A methionine on one helix of this acyl carrier protein from Bacteroidota draws a small crowd: five hydrophobic side chains of our starting nanobody gather around it. Nearby lie valines, a loop and a run of acidic residues. The structures and binding effects below may be plausible, but all are computed, not measured.

Target: MDNKKLKETIISVVEDFFEDELEIEFDKSVTDCKLFGGDGPLDSMSLVTLLVNLEEVIEDEFNISLVLANEKAMSRRTSPFSRLNYLIDFILEEIQNSNEK

Starting nanobody: QVQLQESGGGLVQPGGSLRLSCAASGRTFGVRLMSWFRQAPGKEREFVAVALAGSGITFYADSVQGRFTVSRDDAKNTVYLQMNSLKPEDTAVYYCAILMRGPGGKLYFYWGQGTQVTVSA

Modelled complex:
């Protein structure tokens, strides 16, 4: 698994989602941008939609089956979905855990 | 080519209950989530509830948490919304929506026609 290629894929999916679904310009060079919560651009439904889209693209391109919108992630005090860099780190962690089984 | 058919709306007294159904038919390959939205007169459409495929995880708008329950029958590609303790504020057209692959392999929302729910004394 090439983590750089995975990161680039995640960023590309988020960029397309912002531009196509939210109609928000996205600077793909900035991974500390806000996503869900506070004054971020995602509400609960748009967040879930983005996560499902990520699951599908990752399965299609890397042959890895993930469920990102799970109870563990939704119950954390610091949401992995609040900023793009947290989301990327969470996805990398979930993929690593999946591979060790 | 996918069709969504909602049913179960109607007139009900405050405190009453209704159960909405939405069956997806036609080409329903790869349904990832099924959800409910509503739109009251003069307001924007708002999220109500969603059920994720596979995991069974559900989410609700704050305004309906504890009163509404979403569920799925995956064999029938049907989502349900059990609405209890209904209030006049719940009066709206209720739409079901599914997220699935469409043209170009991208995920799109597909919407039903809506069913009217009226909560009035």
């Amino acid at each position: 698994m090439d983590n750089k290629k995975l990161k680039e894929t995640i960023i590309s999916v988020v960029e397309d989602f912002f531009e196509d679904e939210l109609e928000i310009e996205f600077d793909k060079s900035v991974t500390d941008c806000k996503l869900f919560g506070g004054d971020g651009p995602l509400d609960s439904m748009s967040l879930v939609t983005l996560l499902v889209n990520l699951e599908e693209v990752i399965e299609d391109e890397f042959n890895i089956s993930l469920v990102l919108a799970n109870e563990k992630a939704m119950s954390r005090r610091t949401s992995p979905f609040s900023r793009l860099n947290y989301l990327i780190d969470f996805i990398l962690e979930e993929i690593q855990n999946s591979n060790e089984k | 080519q996918v069709q969504l058919q909602e049913s179960g709306g109607g007139l009900v007294q405050p405190g009453g209950s209704l159960r909405l159904s939405c069956a997806a038919s036609g080409r329903t390959f790869g349904v990832r989530l099924m959800s409910w939205f509503r739109q009251a007169p003069g307001k924007e459409r708002e999220f109500v509830a969603v059920a994720l495929a596979g995991s069974g995880i559900t989410f609700y708008a704050d305004s309906v948490q504890g009163r509404f329950t979403v569920s799925r029958d995956d064999a029938k590609n049907t989502v349900y919304l059990q609405m209890n303790s209904l209030k006049p504020e719940d009066t709206a057209v209720y739409y079901c929506a599914i997220l699935m692959r469409g043209p170009g392999g991208k995920l799109y929302f597909y919407w039903g026609q809506g069913t009217q729910v009226t909560v009035s004394a």

That methionine is the target's M45. Numbering is sequential along each chain, with no antibody scheme. Edits are always to the binder, and the residues they touch belong to the target.

## Variant 1: F59Y+R101A

F59 in CDR2 rests on the target's V48 and M74, while R101 in CDR3 forms salt bridges with E56 and D60. The predicted binding call for F59Y+R101A is weakened relative to the running best, here the starting design. No reliable pose emerges. Removing a positive charge that faces two acids is a plausible cost, though the added hydroxyl could also matter.

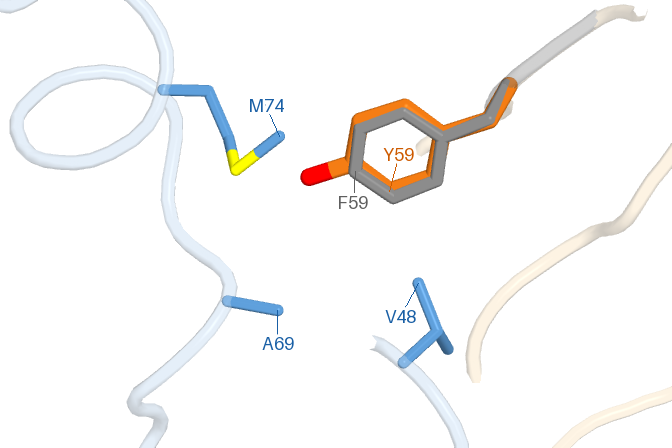
F59Y, laid onto the earlier pose, near the target's V48, A69 and M74, with the old side chain gray, the new one orange and target residues blue. Throughout, dashed lines are the polar contacts of just the one model drawn; the text goes by what most predictions agree on, which may be fewer bonds.

## Variant 2: L33V+L99V

L33 in CDR1 touches the target's M45, and L99 in CDR3 touches T49 and V52. Swapping in L33V+L99V is expected to leave a weaker binder. Its placement is uncertain, but valine is a carbon shorter than leucine and may not reach as well.

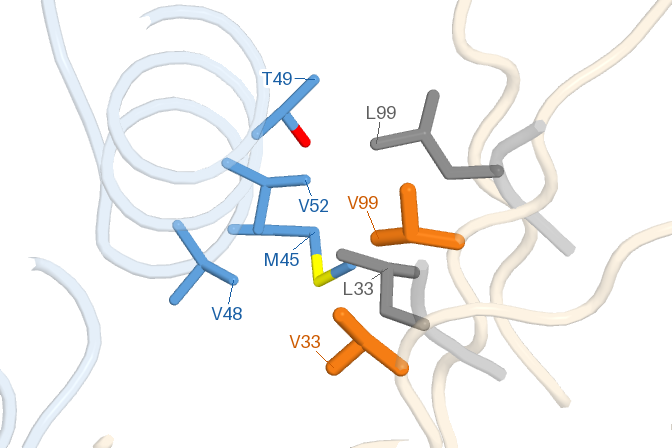
L33V+L99V beside the target's M45, V48, T49 and V52.

## Variant 3: G54A+I57L

In CDR2, G54 has no steady contact, while I57 lies against the target's N70 and E71. G54A+I57L is predicted to be strongly affinity-enhancing, and becomes the running best.

A54 now packs on V67, and L57 keeps E71. Between them, the binder's S55 gains a hydrogen bond to the backbone of A69 and a contact with N70, while F59 trades M74 for S44. CDR2 seems to sit better against the target's loop, though neither edit can claim sole credit.

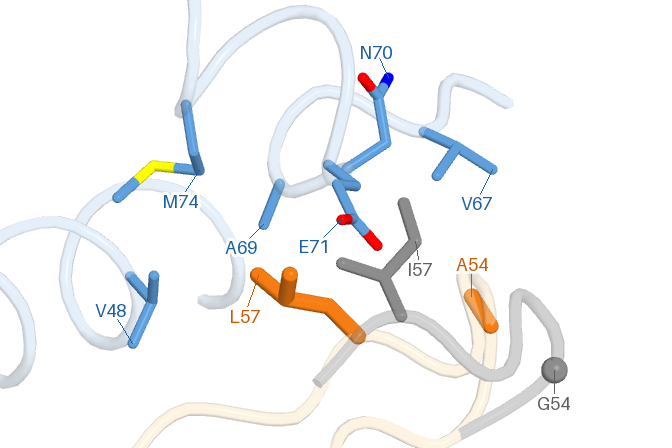
G54A+I57L with the target's V48, V67, A69, N70, E71 and M74.

## Variant 4: L99Y+Y108E

L99 now touches the target's V52, and Y108, also in CDR3, has no lasting partner. The computed guess is that L99Y+Y108E strengthens binding, so both edits are carried forward.

Y99 packs on T49 and N53 and hydrogen-bonds to N53. A ring tipped with a hydroxyl suits this partly polar stretch of helix. E108 makes no steady contact, so the tyrosine is the likelier contributor, but the two are not tested apart.

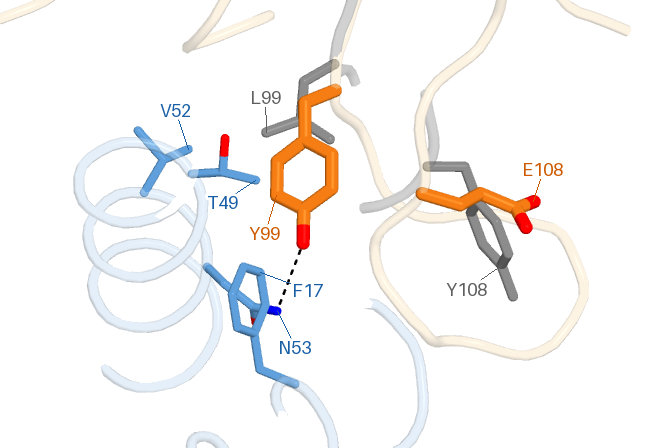
L99Y+Y108E with the target's F17, T49, V52 and N53.

## Variant 5: F59L+L107Y+F109W

F59 covers the target's S44, M45 and V48. In CDR3, L107 touches N53 and E56, and F109 touches M45 and T49. With F59L+L107Y+F109W, the modelled grip stays about as it was, and the running best stands.

Y107 adds the target's V57 and a hydrogen bond to E56, and W109 hydrogen-bonds to E21, which Y99 also reaches. However, L59 lets go of M45 and Y99 loses its bond to N53. Gains and losses may cancel.

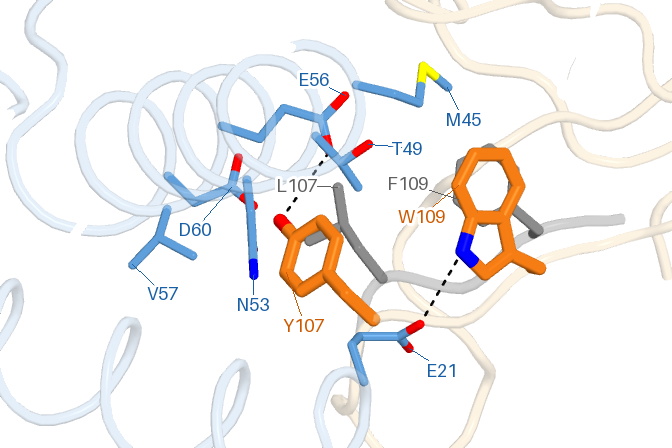
L107Y and F109W among the target's E21, M45, T49, N53, E56, V57 and D60.

## Variant 6: L52V+A53V+F59I

In CDR2, L52 meets the target's V48, V52 and A69, A53 has no steady contact, and F59 covers S44, M45 and V48. For L52V+A53V+F59I, the predicted call is improved binding, and this becomes the running best.

The binder's V52 keeps V48 and A69, V53 still has no partner, and I59 holds only S44. Elsewhere L57 gains N70, Y99 gains the target's V52 and R101 packs on E56, while R32 loses E55. Smaller side chains at 52 and 59 may let their neighbours settle, but the contacts give no clear explanation.

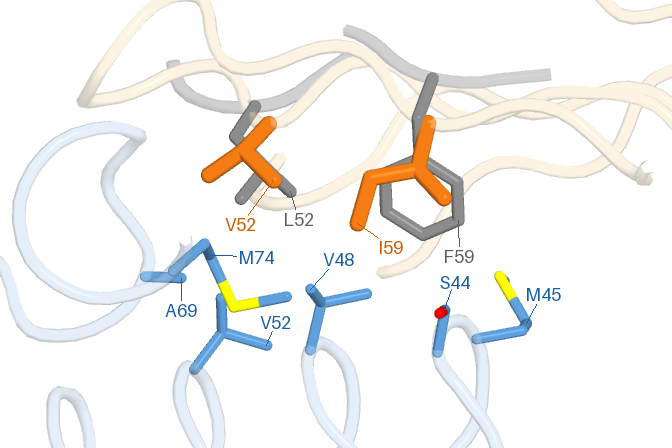
L52V and F59I near the target's S44, M45, V48, V52, A69 and M74.

## Variant 7: I59Y+L107I

I59 touches the target's S44, and L107 spans V52, N53 and E56. Swapping in I59Y+L107I gives a binder predicted to be weaker. Y59 adds V48 and M74, while I107 loses the target's V52. That loss may matter, or tyrosine may fit poorly at 59, as it might have in variant 1.

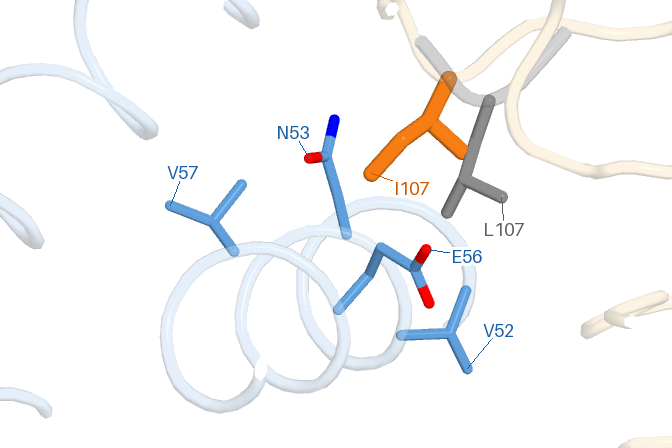
L107I beside the target's V52, N53, E56 and V57.

## Variant 8: V52L+A54W+I59P

The binder's V52 sits on the target's V48 and A69, A54 on V67, and I59 on S44. V52L+A54W+I59P is modelled as sharply affinity-lowering.

L52 retains only V48, and W54 merely grazes V67 and A69. P59 adds V48 and R32 picks up E55 and the backbone of L66, but S55 loses N70 and R101 loses E56. A bulky tryptophan and a backbone-restricting proline could each unsettle CDR2.

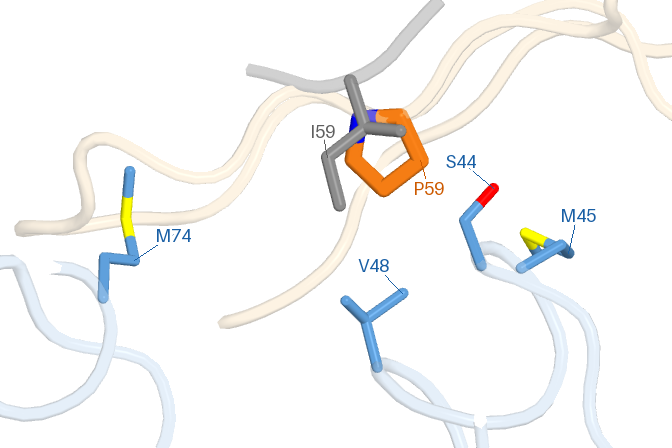
I59P near the target's S44, M45, V48 and M74.

## Variant 9: L33D+V52I

In the running best, L33 lies across the target's V48, T49 and V52, and the binder's V52 touches V48 and A69. The prediction is that L33D+V52I greatly weakens binding. There is no trustworthy pose to inspect. Aspartate is the natural suspect, since burying a charge against valines costs it its water and offers no partner in return.

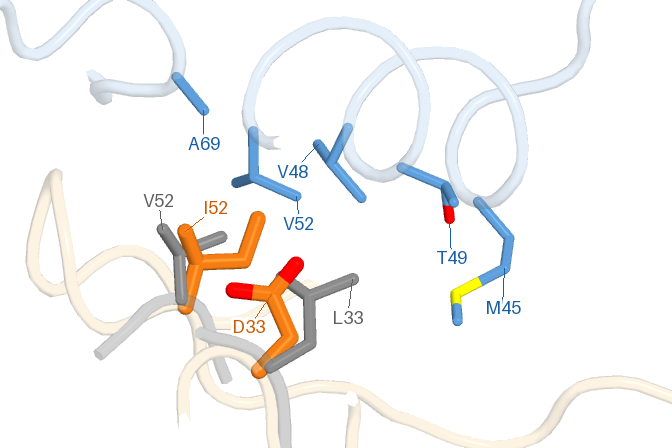
L33D+V52I, laid onto the earlier pose, with the target's M45, V48, T49, V52 and A69.

## Variant 10: L33T+R101Y

L33 covers the target's V48, T49 and V52, and R101 pairs with E56 and D60. Under L33T+R101Y, the predicted grip loosens.

T33 only brushes the two valines. Y101 packs on E56 and hydrogen-bonds to it, but cannot form salt bridges. Although L57 gains A69, R32 loses E59, A54 loses V67 and I59 loses S44. Both hydrophobic cover and charge pairing probably suffer.

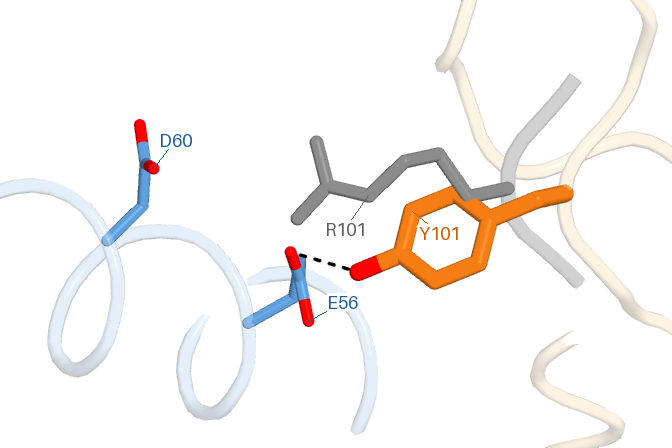
R101Y beside the target's E56 and D60.

## Variant 11: L57G+F109L

L57 rests on the target's N70, E71 and M74, and F109 on M45 and T49. The computed call for L57G+F109L is much weaker binding than the running best.

G57 scarcely reaches E71, and L109 has no steady contact. I59 picks up V48 and M74, but R32 loses E59 and the binder's V52 loses A69. Stripping packing from two separate patches is the likely cost.

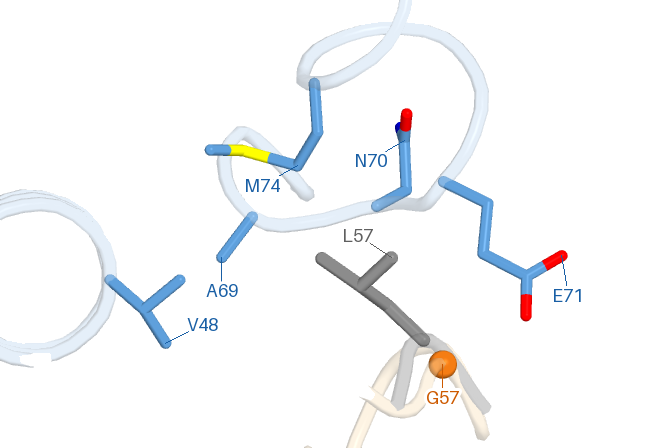
L57G with the target's V48, A69, N70, E71 and M74.

## Variant 12: S55W+R101Y

S55 hydrogen-bonds to the backbone of the target's A69 and touches N70, while R101 bridges to E56 and D60. Swapping in S55W+R101Y is expected to make a far weaker binder.

W55 finds no partner, and Y101 again trades the salt bridges for a hydrogen bond to E56. I59 gains V48, but the binder's R32, V52 and A54 lose E59, A69 and V67 respectively. A small polar residue seems better able to tuck against the loop.

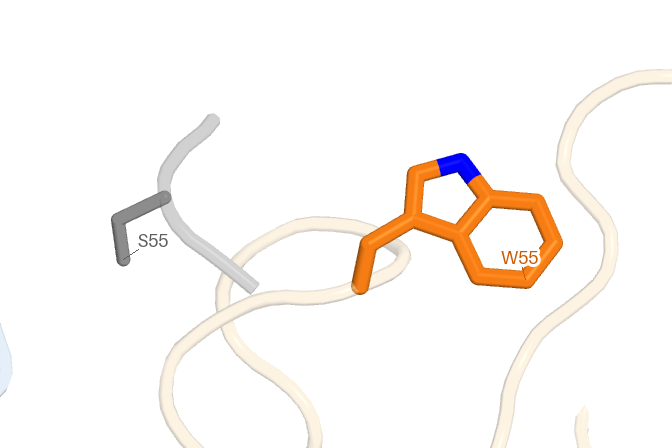
S55W, with the old binder laid onto the new pose and no target residue near enough to draw.

## Variant 13: R32E+R101Y+L107F

R32 in CDR1 touches the target's V52 and pairs with E56 and E59. R101 pairs with E56 and D60, and L107 spans V52, N53 and E56. R32E+R101Y+L107F is predicted to be heavily affinity-lowering.

E32 keeps V52 but puts a negative charge near E55 and E56. Y101 has no steady contact, F107 holds only E56, and A54 loses V67. Attraction to the acidic patch has probably turned into repulsion.

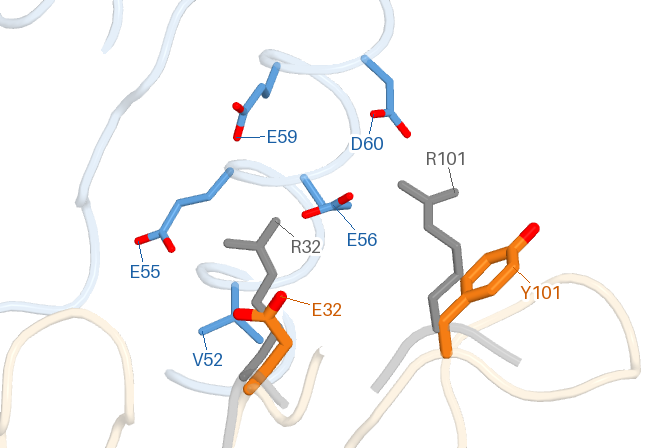
R32E and R101Y with the target's V52, E55, E56, E59 and D60.

## Variant 14: V52L+Y99N

The binder's V52 touches the target's V48 and A69. Y99 covers T49, V52 and N53, with a hydrogen bond to N53. The modelled verdict is that V52L+Y99N weakens binding.

L52 regains the target's V52, but N99 barely reaches T49. I59 and R101 gain contacts, while R32, L33 and A54 lose some. Asparagine can hydrogen-bond, but it appears too short to stand in for tyrosine.

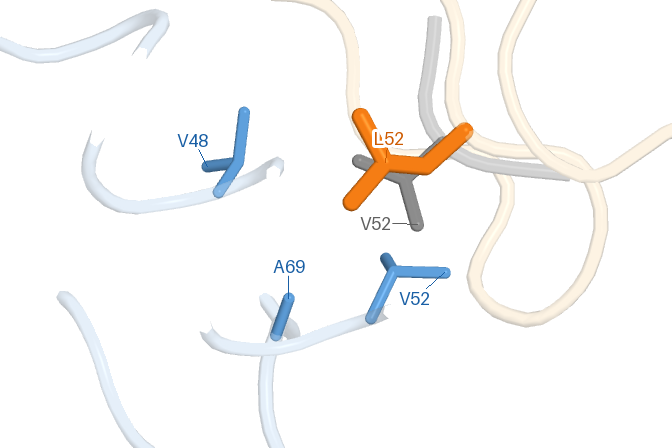
V52L beside the target's V48, V52 and A69.

## Variant 15: L33H+V50Y+L57M

L33 lies on the target's V48, T49 and V52, V50 in CDR2 on M45, and L57 on N70, E71 and M74. With L33H+V50Y+L57M, the computed grip is greatly loosened. The pose is too uncertain to read. Histidine may be too polar for the valines, and tyrosine may crowd M45.

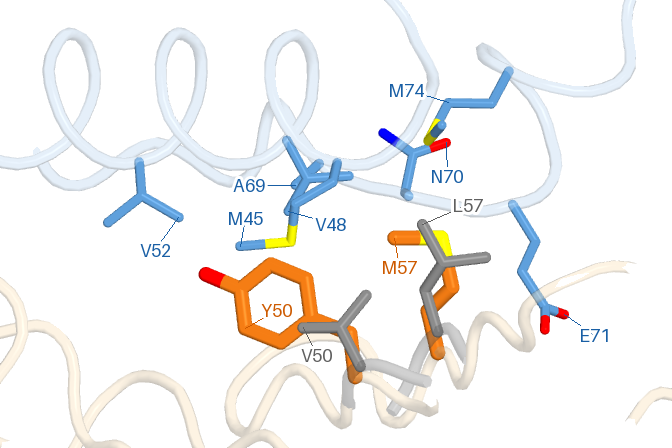
V50Y and L57M with the target's M45, V48, V52, A69, N70, E71 and M74.

## Variant 16: L33A+L57V

L33 again starts on the target's V48, T49 and V52, and L57 on N70, E71 and M74. The predicted call for L33A+L57V is greatly weakened binding.

A33 makes no steady contact, the binder's V57 misses M74, and I59 loses S44. Both replacements are still hydrophobic, which suggests that reach matters too.

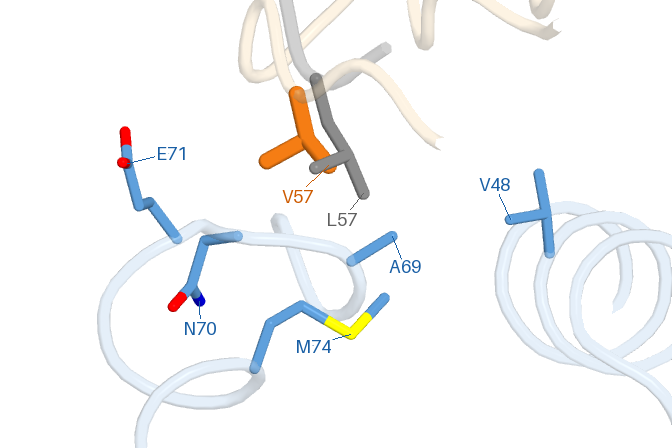
L57V near the target's V48, A69, N70, E71 and M74.

## Variant 17: L57I+I59E+Y99K

L57 touches the target's N70, E71 and M74, I59 touches S44, and Y99 covers T49, V52 and N53. Swapping in L57I+I59E+Y99K should, by prediction, leave a weaker binder.

I57 loses M74, while the binder's E59 keeps S44. K99 holds T49 and forms a salt bridge with E21 but gives up V52 and N53, and L107 loses N53 too. The new charge pair apparently does not repay the lost packing.

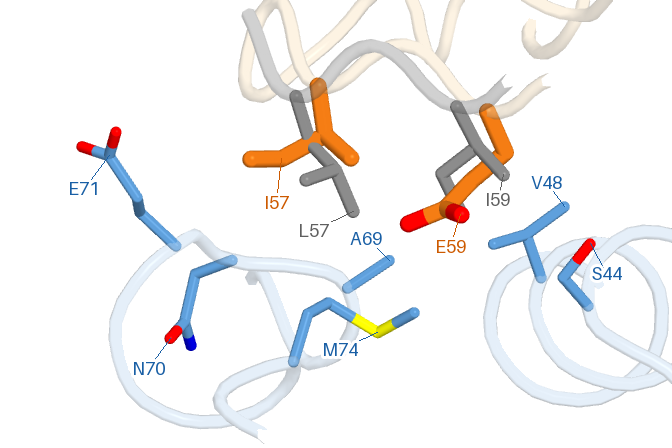
L57I and I59E with the target's S44, V48, A69, N70, E71 and M74.

## Variant 18: L33Y+L57H+R101Y

L33 packs on the target's V48, T49 and V52, L57 on N70, E71 and M74, and R101 pairs with E56 and D60. L33Y+L57H+R101Y is computed to be strongly affinity-lowering. No dependable pose is found, so the cause is open, though rings may fit poorly in place of the leucines and tyrosine lacks arginine's charge.

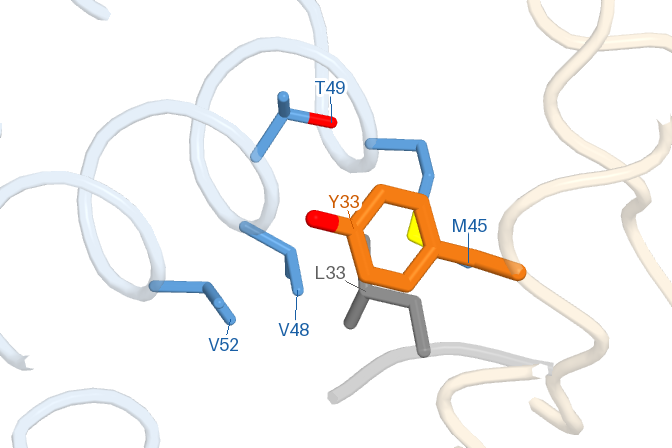
L33Y beside the target's M45, V48, T49 and V52.

## What this target wants

The overall best is variant 6, which carries L52V+A53V+G54A+I57L+F59I+L99Y+Y108E. It has a confidently modelled interface and is predicted to bind far better than the start.

Final nanobody: QVQLQESGGGLVQPGGSLRLSCAASGRTFGVRLMSWFRQAPGKEREFVAVAVVASGLTIYADSVQGRFTVSRDDAKNTVYLQMNSLKPEDTAVYYCAIYMRGPGGKLEFYWGQGTQVTVSA

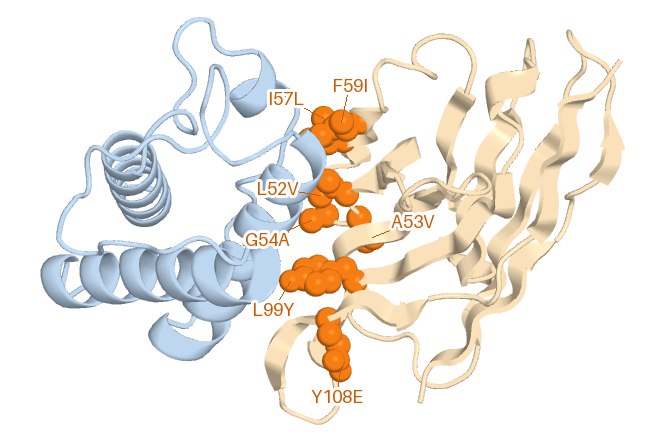
The final complex, with the target pale blue, the binder pale orange and side chains that differ from the start as orange spheres.

The predictions favor a hydrophobic centre. The binder's F37, F47, V50 and F109 surround the target's M45, while L33 covers V48, T49 and V52. Every variant replacing L33, whether with something smaller, polar or aromatic, fares worse, though each carries other edits too.

Along the target's loop, they favor a compact CDR2: valine at 52, alanine at 54 against V67, serine at 55 bonding to the A69 backbone, and leucine at 57 reaching N70, E71 and M74. Isoleucine at 59 is part of the best combination, with less clear evidence of its own.

On the helix, they favor tyrosine at 99 to pack and hydrogen-bond at N53, with L107 alongside. The arginines at 32 and 101 answer the target's E56, E59 and D60. The changes they disfavor are removing or reversing those charges, shortening the leucines at 33 and 57, and putting tryptophan at 54 or 55.